A phenylalanine in a loop of the target, a TIGR03086 family protein, lies against leucine and lysine side chains from the helices of a 78-residue minibinder.

Target sequence: MSHYERRVFVLADQALQRVVDQIGDGQWQMNMPADFQRRQSDKPVTLREIINYHAYDDAWVPDMLAGSTMAEAGQDKFQGDLLGDDPKASFATLVAKACAAVQGLDDFQRTVHCSFGDFSAQEYLWQITGFRGMRANDIAKVIGVDPTLPDELVEGIWAEIEPHAEEWRAIGVFGPKVQVPESASLQDRLLGLTGRQPNG

Starting binder: SAEIHIKGFLIVFERNLDGSFSAFAYDKDGKLVAKGEKVFLYDLLHKNENIRDFLKKHGIDAEEVKQKLKKVAPWLAF

Predicted starting complex, target first:
């Protein structure tokens, strides 16, 4: 159980990093499509800002798994630009630190103190893992690179999301389910389940 | 973002790119009746005047809001 969750978290972070490593110099400041993520603001969001959003999540992983509250560590500790002058290197460093912290975790039932409540480390890591894997697919499609995820990652995300998909759709996390052929890959089935267009 | 339906209101939560939260409360007619932007979640629910006063006015328990978010919001790890 803990080995599986550790492995899938690492696969998800590596999948997103592989996509980040393929971002072209001219793409960092491009505006994401209006439908890339649902927001109340009409203000465009750049690819760089999306990657910084994911950098923020990884930046917190070592402190959270150590049992710190955000108040104890400093609530604004990672506020602002985490990517700096070399975004690919900065992101790779944060991924490496988050993965090292997860690989060193010996108790996946340990309490993590997030800003809105306590979770087990297992619950906390799955929230990041699922989002990472889906974003690796989403960003790859926007920048025009191969969106294929590793089979084991897709299986891990499916197992976590599928039992809750309609509940999460009802609260706006996923759009309407998209139908896929019976012969579709598991990744395309996962994309359809989460309201995304299949890759084909 | 995540949507919470409570006491006939729709409350939409967004995590901002800097890790802070924004909330937008809509009534049954879809009218925006309260908002709080770019504050950390604890401060948003308890110290942001607009959101705090909205919750109190309508008898909405901030802890119940947190528990609904906790159950269904994988994007709310922070």
């Amino acid at each position: 159980m803990s080995h599986y969750e550790r492995r899938v978290f690492v696969l998800a972070d590596q999948a997103l990093q592989r996509v980040v490593d393929q971002i072209g110099d001219g793409q960092w400041q491009m505006n994401m499509p209006a439908d890339f993520q649902r927001r109340q603001s009409d203000k465009p969001v750049t690819l760089r800002e999306i990657i910084n959003y994911h950098a923020y999540d990884d930046a917190w992983v070592p402190d959270m798994l150590a049992g710190s509250t955000m108040a104890e560590a400093g609530q604004d500790k990672f506020q602002g630009d985490l990517l700096g002058d070399d975004p690919k290197a900065s992101f790779a460093t944060l991924v490496a630190k988050a993965c090292a912290a997860v690989q060193g975790l010996d108790d996946f039932q340990r309490t993590v103190h997030c800003s809105f409540g306590d979770f087990s480390a297992q619950e906390y890591l799955w929230q990041i893992t699922g989002f990472r894997g889906m974003r690796a697919n989403d960003i790859a499609k926007v920048i025009g690179v191969d969106p294929t995820l590793p089979d084991e990652l897709v299986e891990g995300i499916w197992a976590e999301i599928e039992p809750h998909a309609e509940e999460w759709r009802a609260i706006g996390v996923f759009g309407p389910k998209v139908q896929v052929p019976e012969s579709a890959s598991l990744q395309d089935r996962l994309l359809g389940l989460t309201g995304r267009q299949p890759n084909g | 973002s995540a949507e919470i339906h409570i006491k006939g209101f729709l409350i939409v939560f967004e995590r901002n790119l800097d890790g802070s939260f924004s909330a937008f409360a809509y009534d049954k007619d879809g009218k925006l009746v309260a908002k709080g932007e770019k504050v950390f979640l604890y401060d948003l629910l308890h110290k942001n005047e607009n959101i705090r006063d909205f919750l109190k006015k309508h008898g909405i328990d901030a802890e119940e809001v947190k528990q609904k978010l906790k159950k269904v919001a994988p994007w709310l790890a922070f």

That phenylalanine is target Phe116. All structures and binding changes here come from computer predictions, with nothing measured at the bench. Each variant makes its swaps in the current lead, the best binder so far, beginning with the starting design.

## Position 16

What does Asn16Phe do in the binder's second strand? It underperforms in silico. Asn16 only grazes target Arg39 and Tyr53, and with phenylalanine the binder cannot be placed reliably. The bulky ring may fit poorly here.

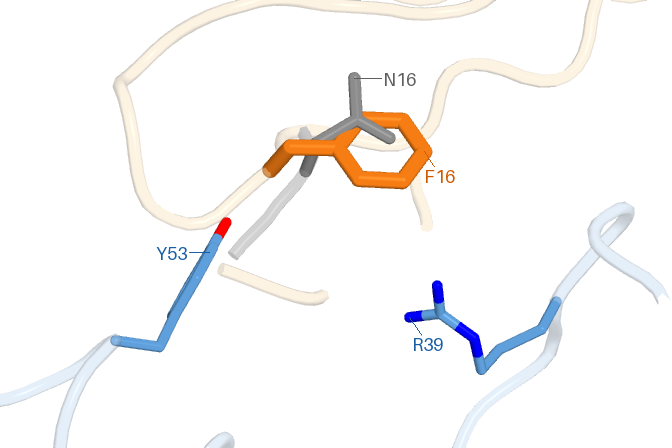
Asn16Phe near target Arg39 and Tyr53, with the old side chain gray, the new one orange and target residues blue. Dashes in these pictures mark polar contacts in a single prediction; the text counts only contacts that most of the models share.

## Positions 3 and 17

How does Glu3Val + Leu17Asn fare? It roughly ties the current lead and is not kept. In the first strand, binder position 3 loses its salt bridge to target Arg38. Loop residue Asn17 still rests against target Glu49 and Tyr53, and its backbone gains a hydrogen bond to target Asn52. Losses and gains may cancel.

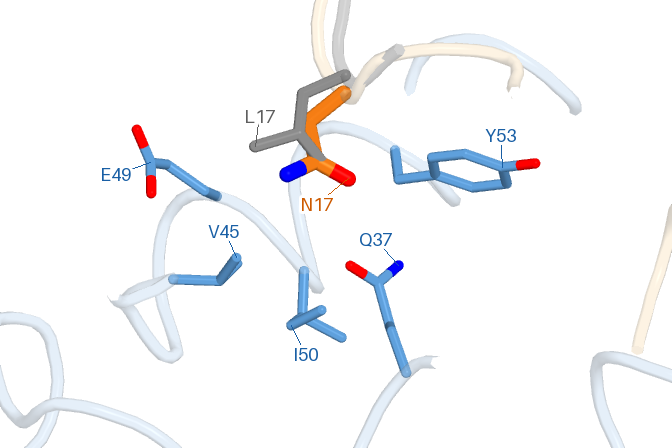
Leu17Asn beside target Val45, Glu49 and Tyr53.

## Positions 14 and 78

What follows from Glu14Pro + Phe78Leu? The variant is expected to be a weaker binder. Binder Glu14 originally contacts target Arg39 and Gln40, while the terminal Phe78 has no steady partner. No dependable complex emerges after the swaps. Proline may disrupt the second strand, though neither swap is isolated.

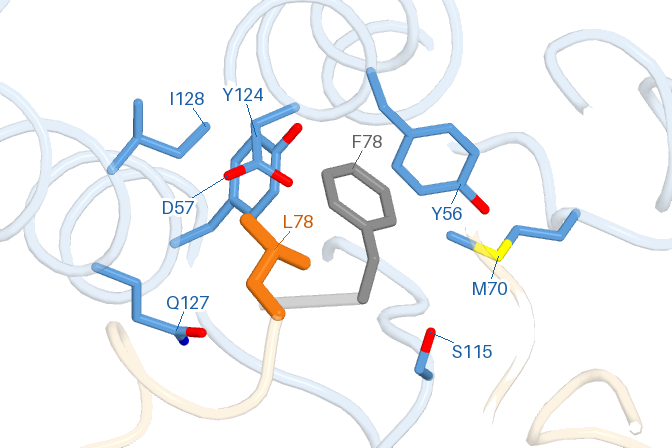
Phe78Leu with target Tyr56, Asp57 and Tyr124.

## Position 24

How does the third strand take Phe24Ala? The variant is inferior by the score. The binder's ring lies against target Gln40, and without it the binding mode is uncertain. Alanine probably removes support for that contact or for the fold.

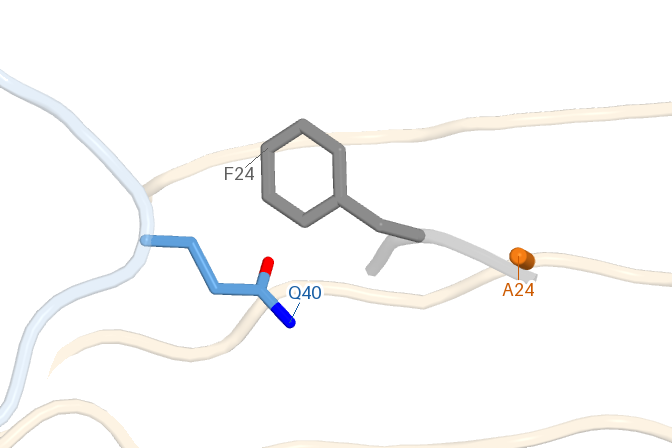
Phe24Ala next to target Gln40.

## Position 19

What does Gly19His do in the same strand? It outperforms the start in silico and becomes the current lead. Glycine hardly reaches target Tyr56, whereas histidine nestles against target Tyr53 and Tyr56 and hydrogen-bonds to the Tyr53 backbone. A polar ring plausibly suits this aromatic patch. Binder Trp75 also gains contact with target Gly130, Phe131 and Met134, although binder Arg15 loses its salt bridge to target Asp57.

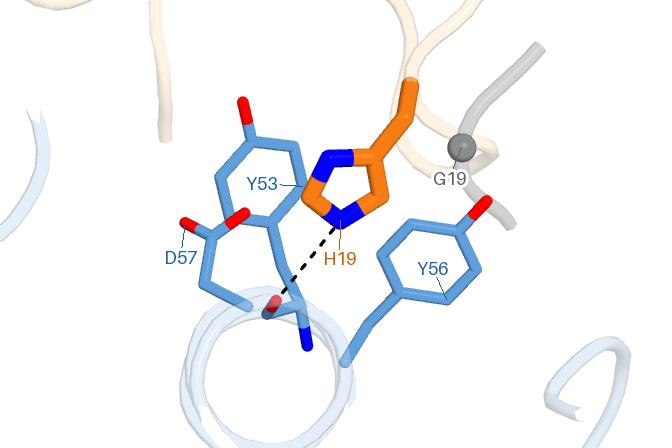
Gly19His with target Tyr53, Tyr56 and Asp57.

## Leucine at 78

What about Phe78Leu alone? It underperforms the current lead in silico. In that lead, binder Phe78 sits among target Gln37, Arg39, Ile50 and Tyr53, its backbone bonded to target Arg135. Leucine instead lies by target Tyr56, Asp57, Trp60 and Tyr124, suggesting that it cannot hold the tail in the same place.

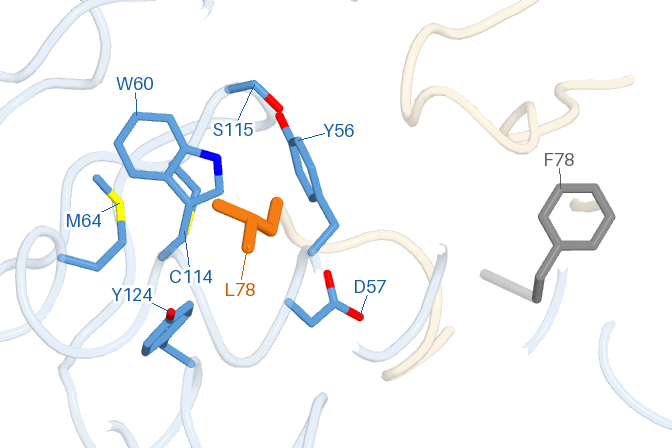
Phe78Leu near target Tyr56, Trp60 and Tyr124, with the old binder overlaid on the new pose.

## Positions 1 and 19

How does Ser1Asn + His19Arg compare? Weaker binding is expected. The binder's first residue still bonds to the backbone of target Arg38, and Arg19 keeps histidine's contacts while adding a salt bridge to target Asp57. However, the binder shifts, and its Trp75 leaves target Met134 and Ile161. That lost packing may outweigh the new charge pair, with either swap possibly responsible.

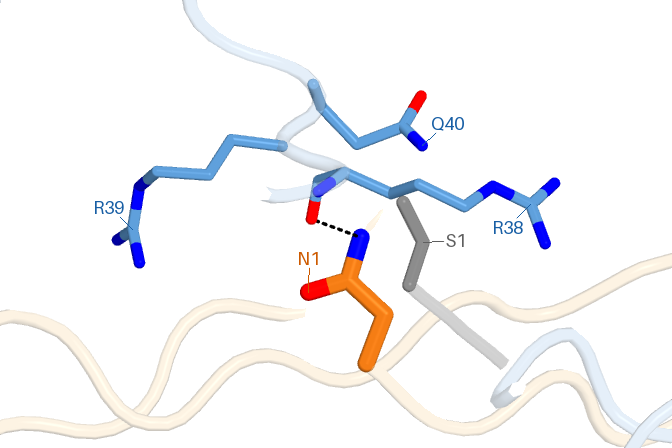
Ser1Asn beside target Arg38, Arg39 and Gln40.

## Arginine at 78

What happens with Phe78Arg? By the score, it is inferior. Arginine abandons phenylalanine's site for target Tyr124 and a salt bridge with target Asp57, and the binder moves. As with leucine, relocating the tail seems costly.

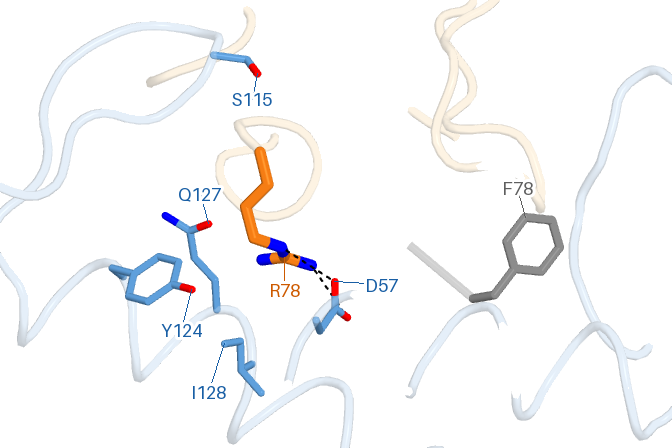
Phe78Arg near target Asp57, Ser115 and Tyr124, with the old binder overlaid on the new pose.

## Positions 15 and 17

Where does Arg15His + Leu17Val rank? The pair underperforms in silico. Binder His15 touches target Tyr53 but lacks arginine's hydrogen bonds to it and to target Arg39. Binder Val17 retains target Val45 and Glu49 and adds Tyr53. The lost bonds and an accompanying shift of the binder may explain the drop, though the swaps cannot be separated.

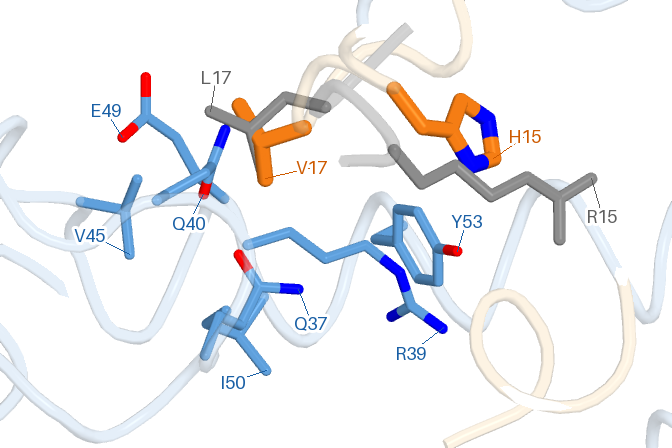
Arg15His + Leu17Val among target Arg39, Val45, Glu49 and Tyr53.

## Position 18

What comes of reversing a loop charge with Asp18Arg? The result is expected to be a far weaker binder. Asp18 merely brushes target Gln79, and the variant has no trustworthy placement. So slight a contact does not explain the loss.

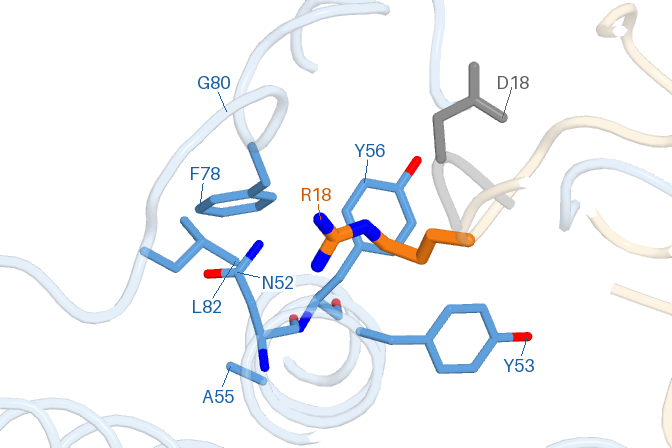
Asp18Arg overlaid on the earlier pose, near target Asn52, Tyr53 and Tyr56.

## Position 2

How does Ala2Met fare in the first strand? It is far inferior by the score. Alanine just reaches target Ile171, while methionine leaves the complex unresolved. There may be too little room for a longer side chain.

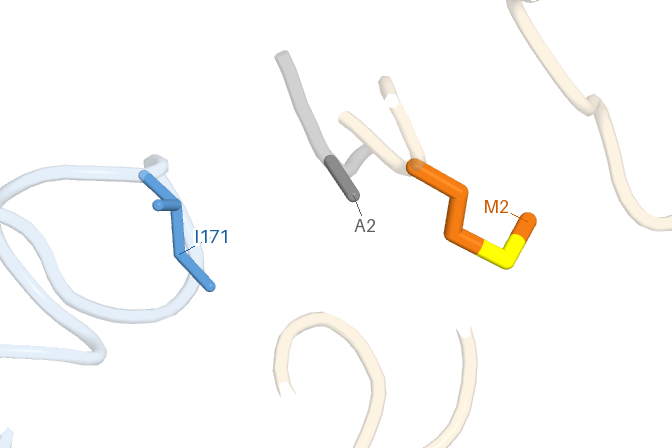
Ala2Met next to target Ile171.

## Position 3

What does Glu3Val do by itself? It underperforms heavily in silico. In the current lead, Glu3 pairs backbone to backbone with target Ile171, and the variant finds no reliable arrangement. Valine could in principle make that bond, so the cause is unclear. Its earlier tie, alongside Leu17Asn in the starting design, suggests that context matters.

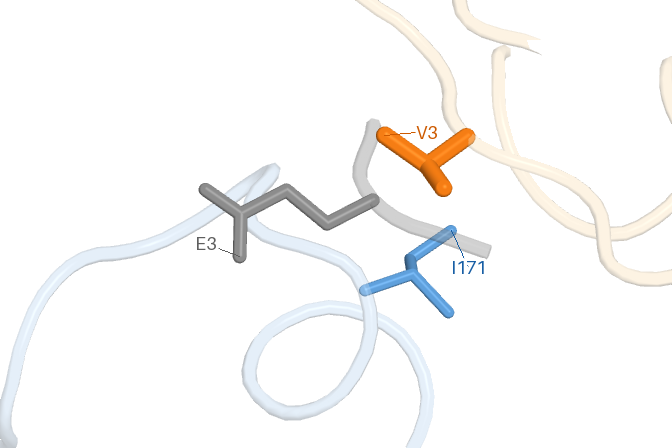
Glu3Val next to target Ile171.

## Position 15

And Arg15Trp? Much weaker binding is expected. Binder Arg15 hydrogen-bonds to target Tyr53 and, through its backbone, to target Arg39; with tryptophan, the docking is uncertain. Together with the histidine variant, this suggests that a flexible polar chain fits better than a ring.

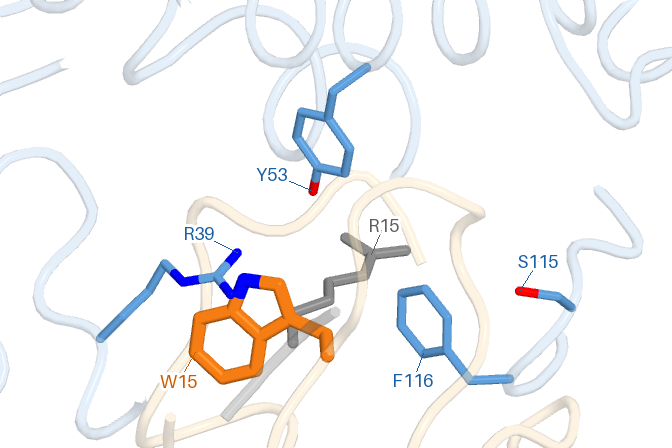
Arg15Trp with target Arg39, Tyr53, Ser115 and Phe116.

## Positions 16 and 71

What is the effect of Asn16Val + Lys71Leu? By the score, the variant is far inferior. Binder Asn16 skims target Arg39 and Tyr53, and Lys71, in the binder's third helix, skims target Trp168. Making both hydrophobic yields no credible complex, for reasons these faint contacts do not reveal.

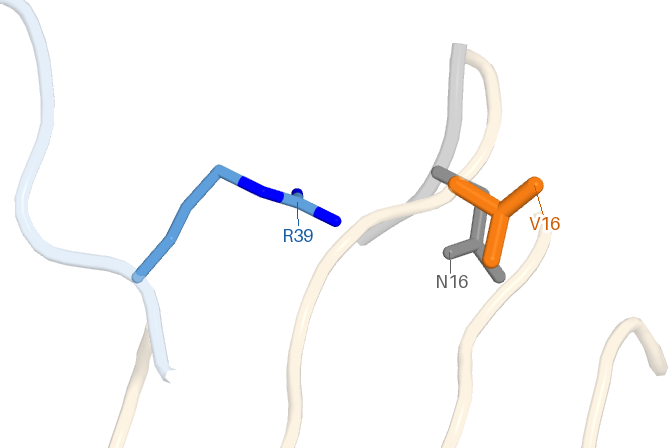
Asn16Val overlaid on the earlier pose, beside target Arg39.

## Positions 14 and 78 again

How does Glu14Asp + Phe78Gln do? It outperforms the current lead in silico, and both swaps carry forward. The shorter Asp14 preserves the lead's salt bridge to target Arg39 but releases target Gln40. Binder Gln78 lies against target Arg38, Phe131 and Phe174, hydrogen-bonding to target Arg196 and the backbones of Arg38 and Val173. Its neutral amide can both donate and accept hydrogen bonds, which may anchor the tail, but neither swap can claim the gain alone.

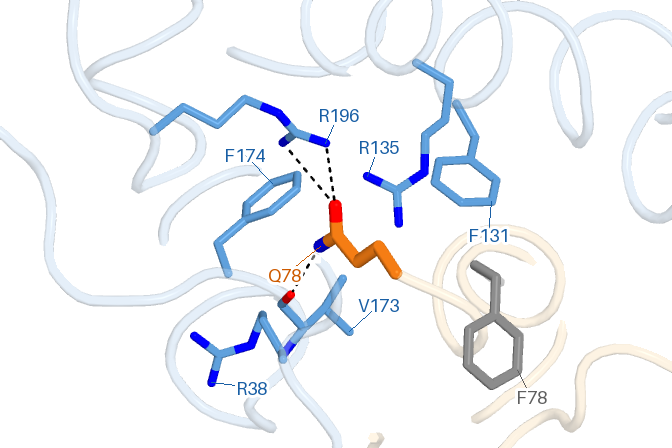
Phe78Gln near target Arg38, Val173 and Arg196, with the old binder overlaid on the new pose.

## Position 70

What does Lys70Arg change in the third helix? The variant is about level by the score, so lysine stays. Both side chains touch target Phe119 and bond to the backbone of target Asp118. Arginine adds a salt bridge to target Glu123, perhaps too exposed to water to matter.

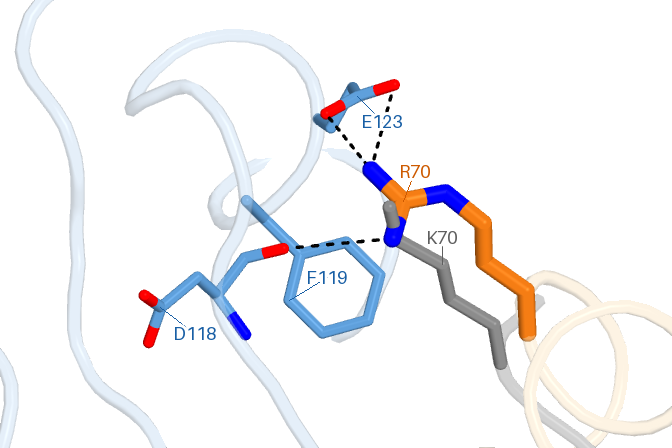
Lys70Arg with target Asp118, Phe119 and Glu123.

## Position 66

How does Lys66Phe fare in the same helix? It is expected to be a far stronger binder and becomes the current lead. Lysine only grazes target Phe116, and phenylalanine only grazes that residue and target Gly117, so direct contact explains little. The ring may instead settle the binder's fold or orientation. Elsewhere, binder Ser1 bonds to target Arg38 and binder Val12 and Asp14 engage target Gln40, though some packing against target Tyr53 and Arg38 is lost.

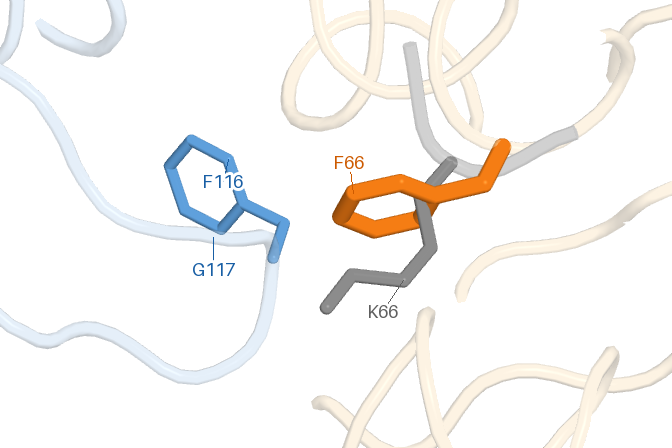
Lys66Phe beside target Phe116 and Gly117.

## What the target wants

The best design overall carries Glu14Asp + Gly19His + Lys66Phe + Phe78Gln. It is far superior to the start by the score, and its interface is predicted with confidence.

Final binder: SAEIHIKGFLIVFDRNLDHSFSAFAYDKDGKLVAKGEKVFLYDLLHKNENIRDFLKKHGIDAEEVFQKLKKVAPWLAQ

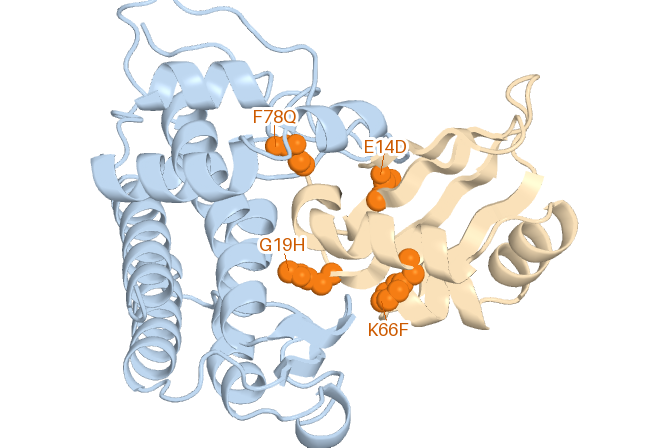
The final complex, with the target pale blue, the binder pale orange and side chains that differ from the start as orange spheres.

The predictions favor a hydrophobic center. Binder Phe21, Leu41, Ala73 and Pro74 gather around target Phe116, while binder Val72 and Trp75 cover the patch containing target Phe131, Trp168 and Val173, although none of these positions is varied. Around that center, they favor histidine at binder position 19 against target Tyr53 and Tyr56, phenylalanine at 24 against target Gln40, and flexible, hydrogen-bonding arginine at 15. They also favor phenylalanine at 66 and a short acid at 14 combined with a neutral amide at 78. Either lysine or arginine serves at 70.

In the binder, the predictions disfavor rings at 15, hydrophobic residues at 16, leucine or arginine at 78, and proline at 14, though some of that evidence comes from paired swaps. Ala2, Glu3 and Asp18 are best retained despite their modest contacts. An added salt bridge is a poor guide here, since those at 19, 70 and 78 bring no gain in predicted binding.